Student: How does a nanobody grip a surface where tyrosine rings sit among charged and polar side chains, so that covering a greasy patch can also bury a group that needs a hydrogen bond? The target here is a bacterial transglycosylase SLT domain-containing protein.

Target: MFDRIRVHPELALSEGNSIAFAVRKTSPELNAALDEFLAKRRTGTLHGNMLINRYYRNLRFVTNATAEAERARFSELTELFRDNADEYGLDWLMIMAQGFQESRLDHSVISPAGAVGVMQLLPTTAADMGVDDVTVLEDNVLAGVRYVRYLMDNFFDEPALEPSERLLFALAAYNAGPGRVRQMRQAAAERGLDRNLWFNNVERIAAERIGRETVQYVANIYKYYVAYRLIVEQNLASEAAPE

Starting nanobody: EVQLVESGGGLVQPGGSLRLSCAASGFPNFSAGWIHWVRRAPGKGEELVARIFPYFGNTYYADSVKGRFTISADISKNTAYLQMNSLRVEDTAVYYCARVDYDGDAPLLQPSSDHWGQGTLVTVSS

The predicted pose of the binder on its target:
Amino acid sequence: MFDRIRVHPELALSEGNSIAFAVRKTSPELNAALDEFLAKRRTGTLHGNMLINRYYRNLRFVTNATAEAERARFSELTELFRDNADEYGLDWLMIMAQGFQESRLDHSVISPAGAVGVMQLLPTTAADMGVDDVTVLEDNVLAGVRYVRYLMDNFFDEPALEPSERLLFALAAYNAGPGRVRQMRQAAAERGLDRNLWFNNVERIAAERIGRETVQYVANIYKYYVAYRLIVEQNLASEAAPE
Amino acid sequence: EVQLVESGGGLVQPGGSLRLSCAASGFPNFSAGWIHWVRRAPGKGEELVARIFPYFGNTYYADSVKGRFTISADISKNTAYLQMNSLRVEDTAVYYCARVDYDGDAPLLQPSSDHWGQGTLVTVSS
């Protein structure tokens, strides 16, 4: 399976994003592996790191088709996301996957509602997160990271929630609002689902009551996260050669 | 029942200092929303003096008080403070503590409710 995973080229159409370029080159085999991974995750019987490690350990391929300009931009984005996410104890690849879902890592994007940049933040949300100018890329990423951390700590800080689930609920709340997510958790419990699991539990209530947008938002982020982990670990293996 | 109780007002001479306290009770998460100090001088409307978001510690000050007033919060005591230094006659007002929360049915940045204390009088005169 993983010995045939390739960079997925359709994800590289976001200009200026070497990570998106690398993921775009992925073959149908990678898409099938990612879909299988997400399906097992949605049953609630598998944790992402365990499944990622299984598929990753069988991976052996080297790719070096990436232009040097795109590698430099990838390094700049990687450092920015890593530094900000690490400061707040968040997995930087998950945050980068979120940025891709929001804007395809394109800081020039402004939504019809006025959400700005890579992390699609309203200027007022950024100000609440202690950021004065959401149009500055570094500040936009910082505000987005602070908002995810704020959601985790203030709406999903419960002993029964595993850290990975807290992050998934925070991502859902980033899209739909934290109060709506808490209402869906309560409804899941009333239905005999596990209110502490997003996939195949609270996600099902969300699909019924608020529609597919938030469900797809979280699912896509997790899919991109898995793809980014595979690509980053492949790039580290190939970067042992001269570049 | 949510409550905000201001204290620490009084009479002070120009150039003096006062420290106001705003004790909050009944809020599910004190740190997760803005605490404001708002003042109302005789014959004037309400003026936002300062605000703090205790979770991140970020603050705002009106131009009229920058460099003289400091807002802070003690999350363990559910209390916000306004340290007022170099007081002037024009700082004479009733000072109110106000809490703005964000409703869960709307984006976090759309306030859904506010709560106000009863106010504490600050008089600056010689």
């Amino acid at each position: 399976m993983f010995d045939r995973i390739r960079v997925h080229p359709e994800l590289a159409l976001s200009e200026g994003n070497s990570i998106a370029f690398a993921v775009r080159k992925t073959s149908p085999e990678l898409n099938a592996a990612l879909d299988e991974f997400l399906a097992k995750r949605r049953t609630g019987t598998l944790h992402g790191n365990m499944l990622i490690n299984r598929y990753y350990r069988n991976l052996r391929f080297v790719t070096n088709a990436t232009a040097e300009a795109e590698r430099a931009r990838f390094s700049e984005l990687t450092e920015l996301f890593r530094d900000n996410a690490d400061e707040y104890g968040l997995d930087w690849l998950m945050i980068m996957a979120q940025g891709f879902q929001e804007s395809r890592l394109d800081h020039s994007v402004i939504s019809p509602a006025g959400a700005v940049g890579v992390m699609q933040l309203l200027p007022t949300t950024a100000a609440d997160m202690g950021v004065d100018d959401v149009t500055v890329l570094e500040d936009n990423v910082l505000a987005g990271v602070r908002y995810v951390r704020y959601l985790m700590d203030n709406f999903f800080d419960e002993p029964a929630l595993e850290p990975s689930e807290r992050l998934l609920f925070a991502l859902a709340a980033y899209n739909a609002g934290p109060g709506r997510v808490r209402q869906m958790r309560q409804a899941a419990a009333e239905r005999g689902l596990d209110r502490n699991l997003w996939f195949n539990n609270v996600e099902r209530i969300a699909a019924e009551r608020i529609g597919r947008e938030t469900v797809q938002y979280v699912a896509n982020i997790y899919k991109y996260y898995v793809a980014y982990r595979l690509i980053v670990e492949q790039n580290l293996a190939s970067e042992a050669a001269p570049e | 029942e949510v409550q905000l109780v201001e204290s620490g007002g009084g009479l002070v001479q120009p150039g003096g200092s006062l420290r106001l306290s705003c004790a909050a009770s009944g809020f599910p998460n004190f740190s997760a929303g803005w605490i404001h100090w708002v003042r109302r001088a005789p014959g004037k409307g309400e003026e936002l003096v300062a605000r703090i978001f205790p979770y991140f510690g970020n603050t705002y000050y009106a131009d009229s008080v920058k460099g003289r007033f400091t807002i802070s919060a003690d999350i363990s005591k559910n209390t916000a403070y306004l340290q007022m230094n170099s007081l002037r006659v024009e700082d004479t007002a009733v000072y109110y503590c106000a809490r703005v929360d964000y409703d869960g049915d709307a984006p976090l940045l759309q306030p859904s409710s506010d709560h106000w204390g009863q106010g504490t009088l600050v008089t600056v005169s010689s």

Tutor: We can compare variants, each against the best design so far, called the parent sequence. All structures and outcomes here are computed predictions, untested by experiment. Numbering runs sequentially along each chain, not by an antibody scheme.

Student: How do the binder changes Phe53→Leu in CDR2 and Pro111→Tyr in CDR3 affect affinity?

Tutor: They probably raise it, and this variant becomes the parent sequence. Phe53 rests against target Tyr150, whereas leucine only grazes target Asp128 and Met129. Tyr111 just reaches Asp128, where proline has no lasting contact. These faint contacts don't explain the gain, and neither change can be credited alone.

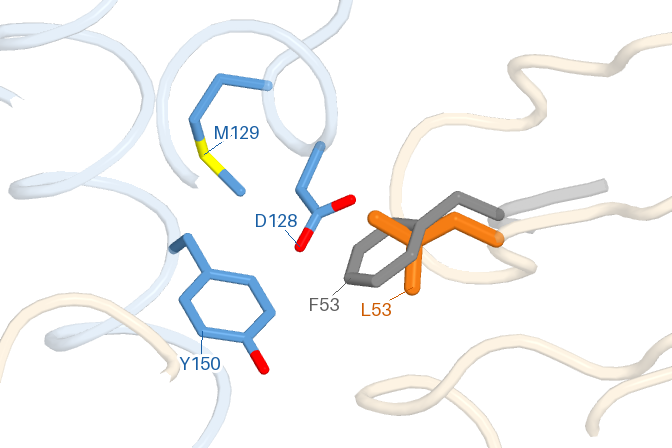
Phe53→Leu, with the old side chain gray, the new one orange, and target Asp128, Met129 and Tyr150 blue. Only one of the repeated predictions is pictured each time, with dashes for its possible hydrogen bonds; the text goes by what most predictions agree on, which may be fewer bonds.

Student: How does Leu109→Tyr in CDR3 alter the interaction?

Tutor: The predicted interaction is greatly diminished. Leu109 nestles against target Thr125, Tyr147 and Tyr150. With tyrosine, the binder cannot be placed reliably, so crowding by the larger ring is only a guess.

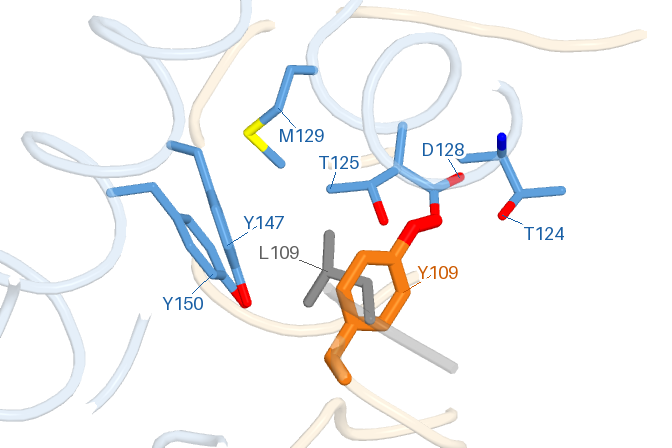
Leu109→Tyr beside target Thr125, Asp128, Tyr147 and Tyr150.

Student: Is Leu109→Trp with Asp114→Met, also in CDR3, good or bad news?

Tutor: Bad news: predicted binding suffers badly. Tryptophan keeps none of leucine's contacts, and position 114 has no lasting contact either way. The binder shifts, losing contacts with target Asn154 and Arg180. Both variants at 109 suggest that a ring fits poorly, though Met114 may contribute here.

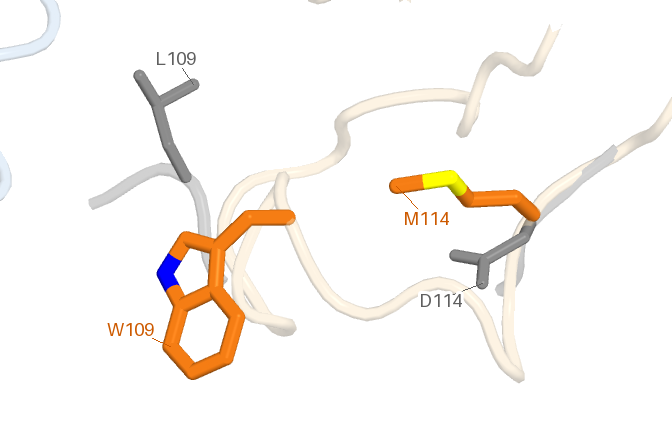
Leu109→Trp and Asp114→Met, with the old binder laid onto the new pose.

Student: What does Ser31→Arg in CDR1 do to affinity?

Tutor: It probably raises it greatly, and the change is carried forward. Serine hydrogen-bonds to target Asn154. Arginine keeps that bond and adds one to the backbone of target Asp153, plausibly because its long side chain carries donors farther.

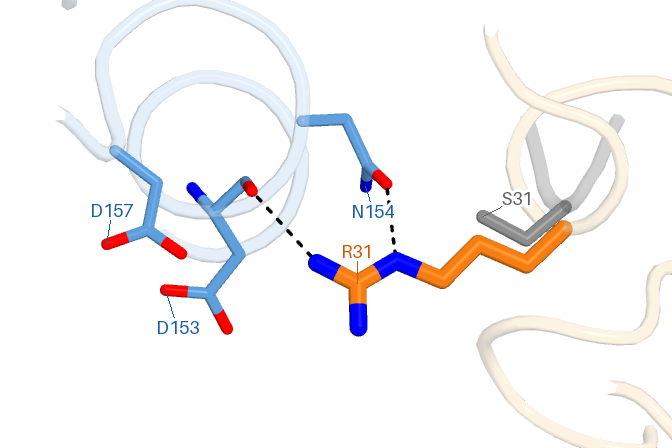
Ser31→Arg near target Asp153, Asn154 and Asp157.

Student: How do Trp34→Pro in CDR1 and Gly104→Ala in CDR3 alter the interaction?

Tutor: The modelled interaction is enhanced, and both join the parent sequence. Yet proline gives up tryptophan's packing against target Asp128, and alanine keeps the backbone hydrogen bond to target Gly179 but not the one to Arg180. Elsewhere, binder Phe56 gains contact with target Tyr88. Both new residues restrict the backbone, which might help, but their effects cannot be separated.

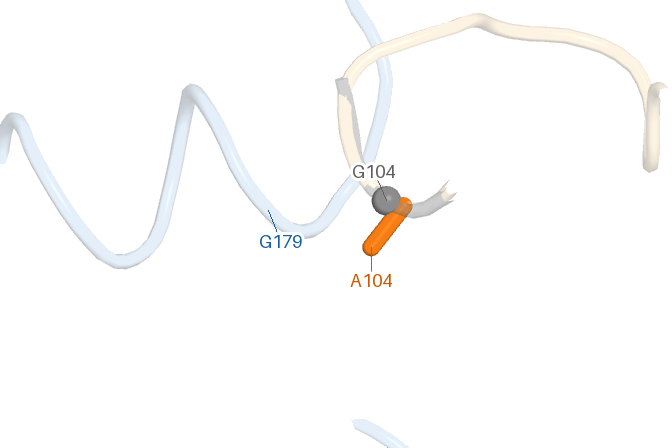
Gly104→Ala next to target Gly179.

Student: What is the news for Asp105→Glu with Tyr111→Phe, both in CDR3?

Tutor: Binding is expected to suffer greatly. Glu105 gains a salt bridge with target Arg180 but loses aspartate's hydrogen bond to Gln183, and binder Ala104 lets go of target Gly179. In the parent sequence, Tyr111 now hydrogen-bonds to target Asp128, which phenylalanine, lacking the hydroxyl, cannot do. Either change could be responsible.

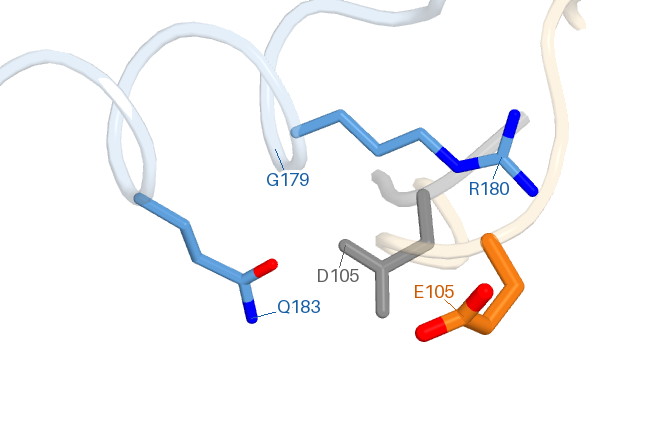
Asp105→Glu with target Gly179, Arg180 and Gln183.

Student: How does Asp105→Ser alone affect affinity?

Tutor: It probably leaves it about unchanged, so the parent sequence stays. Serine keeps the backbone hydrogen bond to target Arg180, but loses the packing there and the bond to Gln183. Binder Pro107 picks up target Gly177. The aspartate side chain therefore seems dispensable.

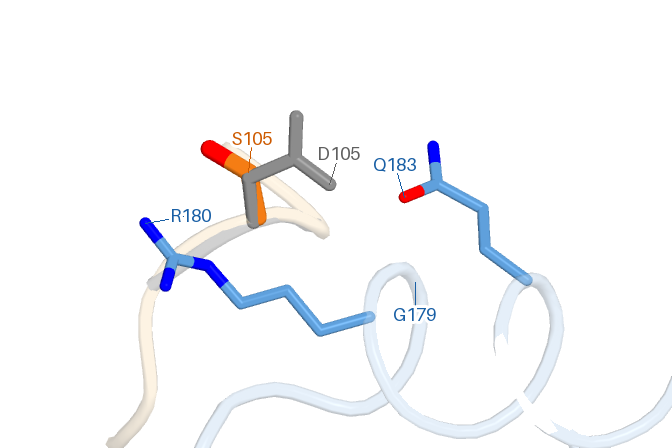
Asp105→Ser with target Gly179, Arg180 and Gln183.

Student: What happens to the interaction with Phe56→Asp in CDR2 and Leu108→Tyr in CDR3?

Tutor: It is predicted to weaken sharply. Phe56 lies against target Tyr88, Met129, Arg146 and Tyr150, and Leu108 against target Leu122, Thr125 and Tyr147. Neither replacement holds a contact, and the binder repositions. A small carboxylate is presumably a poor substitute for a ring in that patch, though Tyr108 may share the blame.

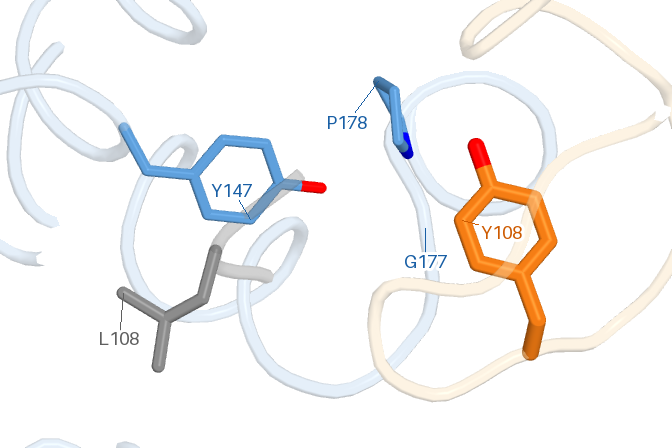
Leu108→Tyr near target Tyr147, Gly177 and Pro178, with the old binder laid onto the new pose.

Student: Is Leu108→Arg good or bad for binding?

Tutor: Bad: predicted binding drops. Arginine retains the backbone hydrogen bonds and the contact with target Leu122, and adds a salt bridge to target Glu102, a bond to Gln120's backbone and contact with Tyr174. But leucine's packing against Thr125 and Tyr147 disappears. The new polar contacts apparently don't repay that loss and the cost of taking a charge out of water.

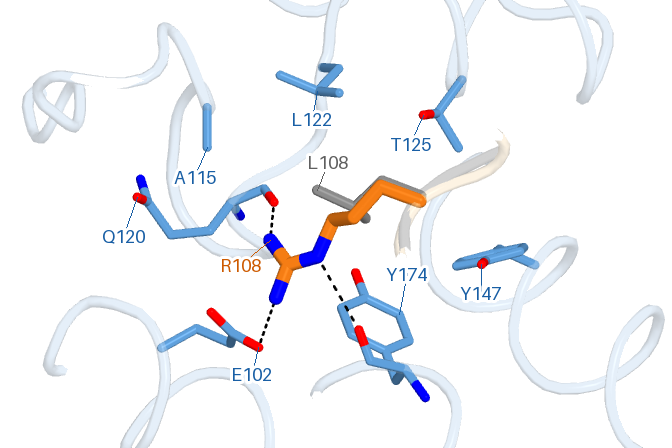
Leu108→Arg among target Glu102, Gln120, Leu122, Thr125, Tyr147 and Tyr174.

Student: How do Phe56→Tyr and Leu108→Tyr affect affinity?

Tutor: They probably lower it greatly. Tyr56 keeps phenylalanine's contacts and adds a hydrogen bond to the backbone of target Arg146. Tyr108 touches only target Leu122, losing both packing and backbone bonds with Thr125 and Tyr147. That points toward position 108 without isolating it.

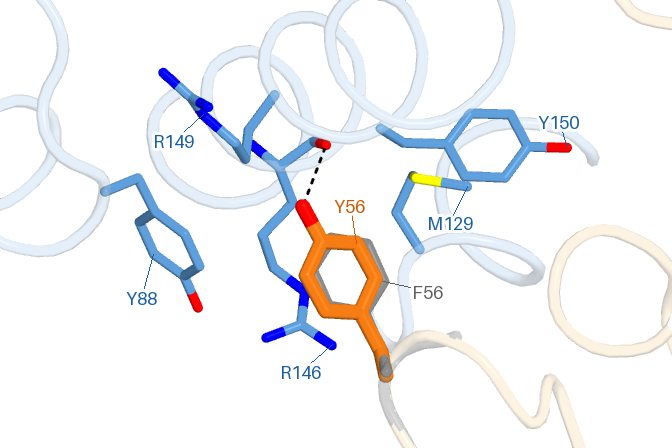
Phe56→Tyr among target Tyr88, Met129, Arg146 and Tyr150.

Student: How does Leu108→Trp alter the interaction?

Tutor: The computed interaction is much diminished. Tryptophan keeps most of leucine's contacts and reaches target Ala115 and Gln120, but no longer packs against Tyr147. Neighbouring binder Pro107 also loses target Ala176, so the bulky ring may unseat the loop.

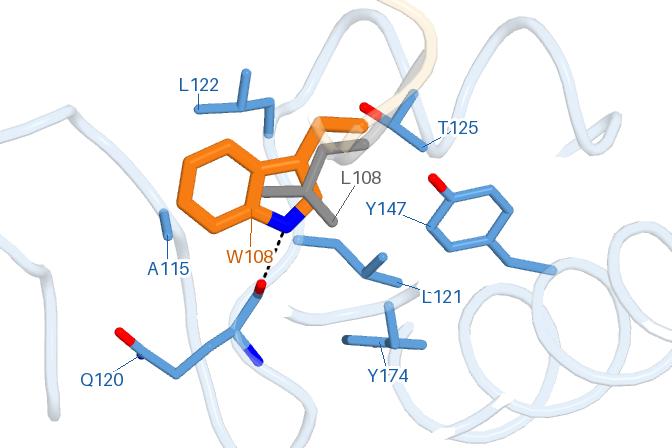
Leu108→Trp among target Ala115, Gln120, Leu122, Thr125 and Tyr147.

Student: And the news for binder Tyr102→Lys in CDR3?

Tutor: Predicted binding suffers heavily. Tyrosine both leans on target Asp128 and hydrogen-bonds to it. Lysine offers a salt bridge instead, while binder Leu108 loses its packing against target Thr125. A flexible charge seemingly cannot replace the ring's support.

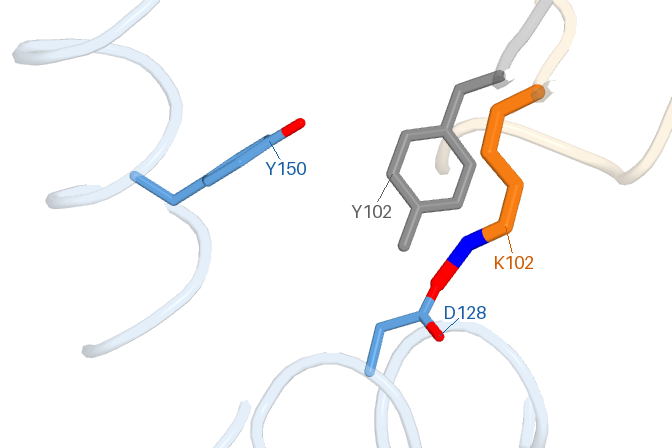
Tyr102→Lys near target Asp128 and Tyr150.

Student: What do Arg51→His and Phe56→Glu in CDR2 do to affinity?

Tutor: They probably lower it steeply. Arg51 forms a salt bridge with target Asp128, which the shorter histidine merely brushes. Glu56 hydrogen-bonds to target Tyr88 and rests against it, but abandons the rest of phenylalanine's patch, and the binder shifts. Both losses plausibly matter.

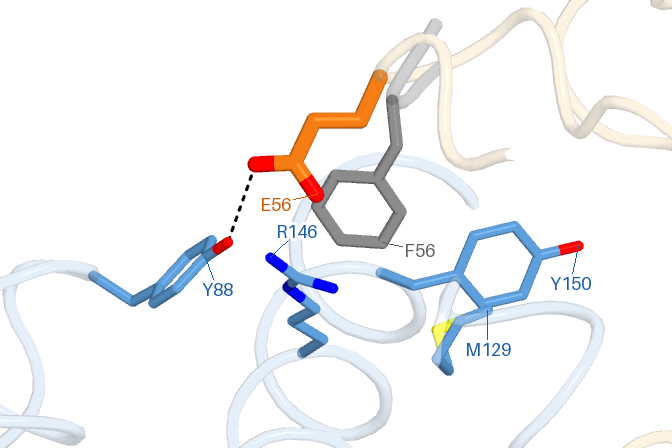
Phe56→Glu among target Tyr88, Met129, Arg146 and Tyr150.

Student: How do Pro107→Lys and Leu108→Ser in CDR3 alter the interaction?

Tutor: It is predicted to be far weaker. Proline sits against target Asn175 and Ala176; lysine keeps the former and forms a salt bridge with target Glu213. Serine retains only Leu122 of leucine's target partners. Lost loop rigidity and lost hydrophobic surface are both possible causes.

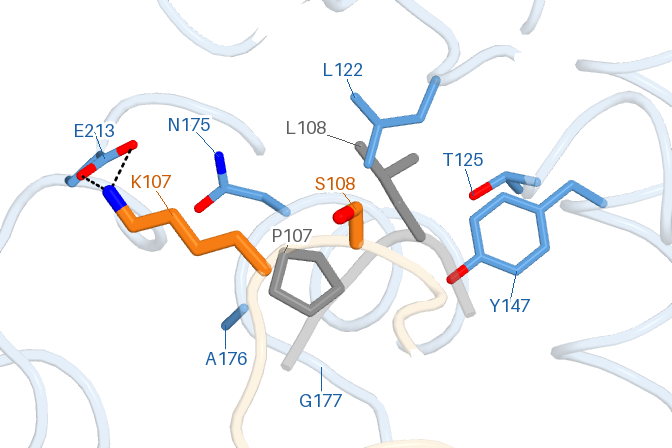
Pro107→Lys and Leu108→Ser with target Leu122, Thr125, Tyr147, Asn175, Ala176 and Glu213.

Student: Are Ala32→Leu in CDR1 and Tyr55→Phe in CDR2 good or bad news?

Tutor: Bad news: expected binding falls a long way. Leu32 keeps alanine's contacts with target Tyr150 and Asn154. Phe55 still packs but loses tyrosine's hydrogen bond to target Asp153. Binder Asn29 and Arg31 also lose bonds to Asn154 and Asp153, respectively. Added bulk, the missing hydroxyl or both may disturb this network.

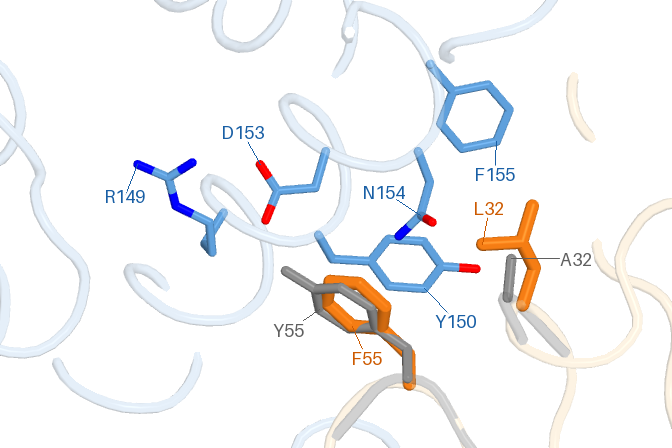
Tyr55→Phe and Ala32→Leu near target Tyr150, Asp153 and Asn154.

Student: Which design comes out best overall?

Tutor: The one carrying Ser31→Arg, Trp34→Pro, Phe53→Leu, Gly104→Ala and Pro111→Tyr. It is predicted to bind far better than the start, with a confidently modelled interface.

Its sequence: EVQLVESGGGLVQPGGSLRLSCAASGFPNFRAGPIHWVRRAPGKGEELVARILPYFGNTYYADSVKGRFTISADISKNTAYLQMNSLRVEDTAVYYCARVDYDADAPLLQYSSDHWGQGTLVTVSS

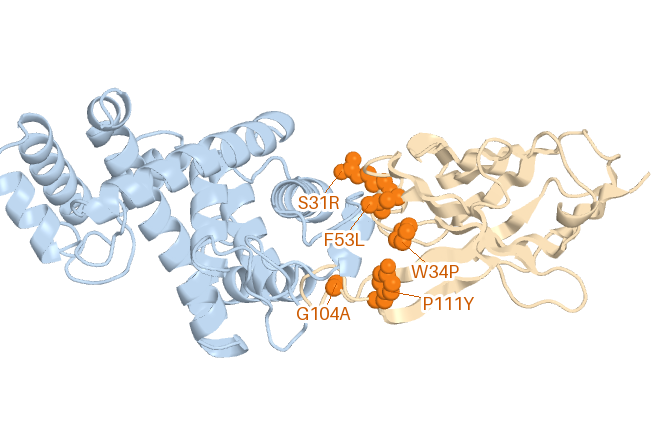
The final complex, with the target pale blue, the binder pale orange and side chains that differ from the start as orange spheres.

Student: So what does this target want from a binder?

Tutor: The predictions favor closely fitting hydrophobic residues flanked by hydrogen bonds. On the binder, that means leucines at 108 and 109 against target Thr125 and Tyr147, Pro107 beside them, and an aromatic ring at 56 against target Tyr88, Met129, Arg146 and Tyr150. Binder Arg51, Tyr102 and Tyr111 supply a charge and hydroxyls for target Asp128. Binder Asn29, Arg31 and Tyr55 bond to target Asp153 and Asn154, beside a small Ala32. At binder 104 and 105, backbone bonds to target Gly179 and Arg180 persist, and serine serves about as well as aspartate at 105.

The predictions disfavor aromatic rings at 108 or 109 and, less certainly, acids at 56. They also argue against trading existing packing for a new salt bridge, since every variant that does so fares worse.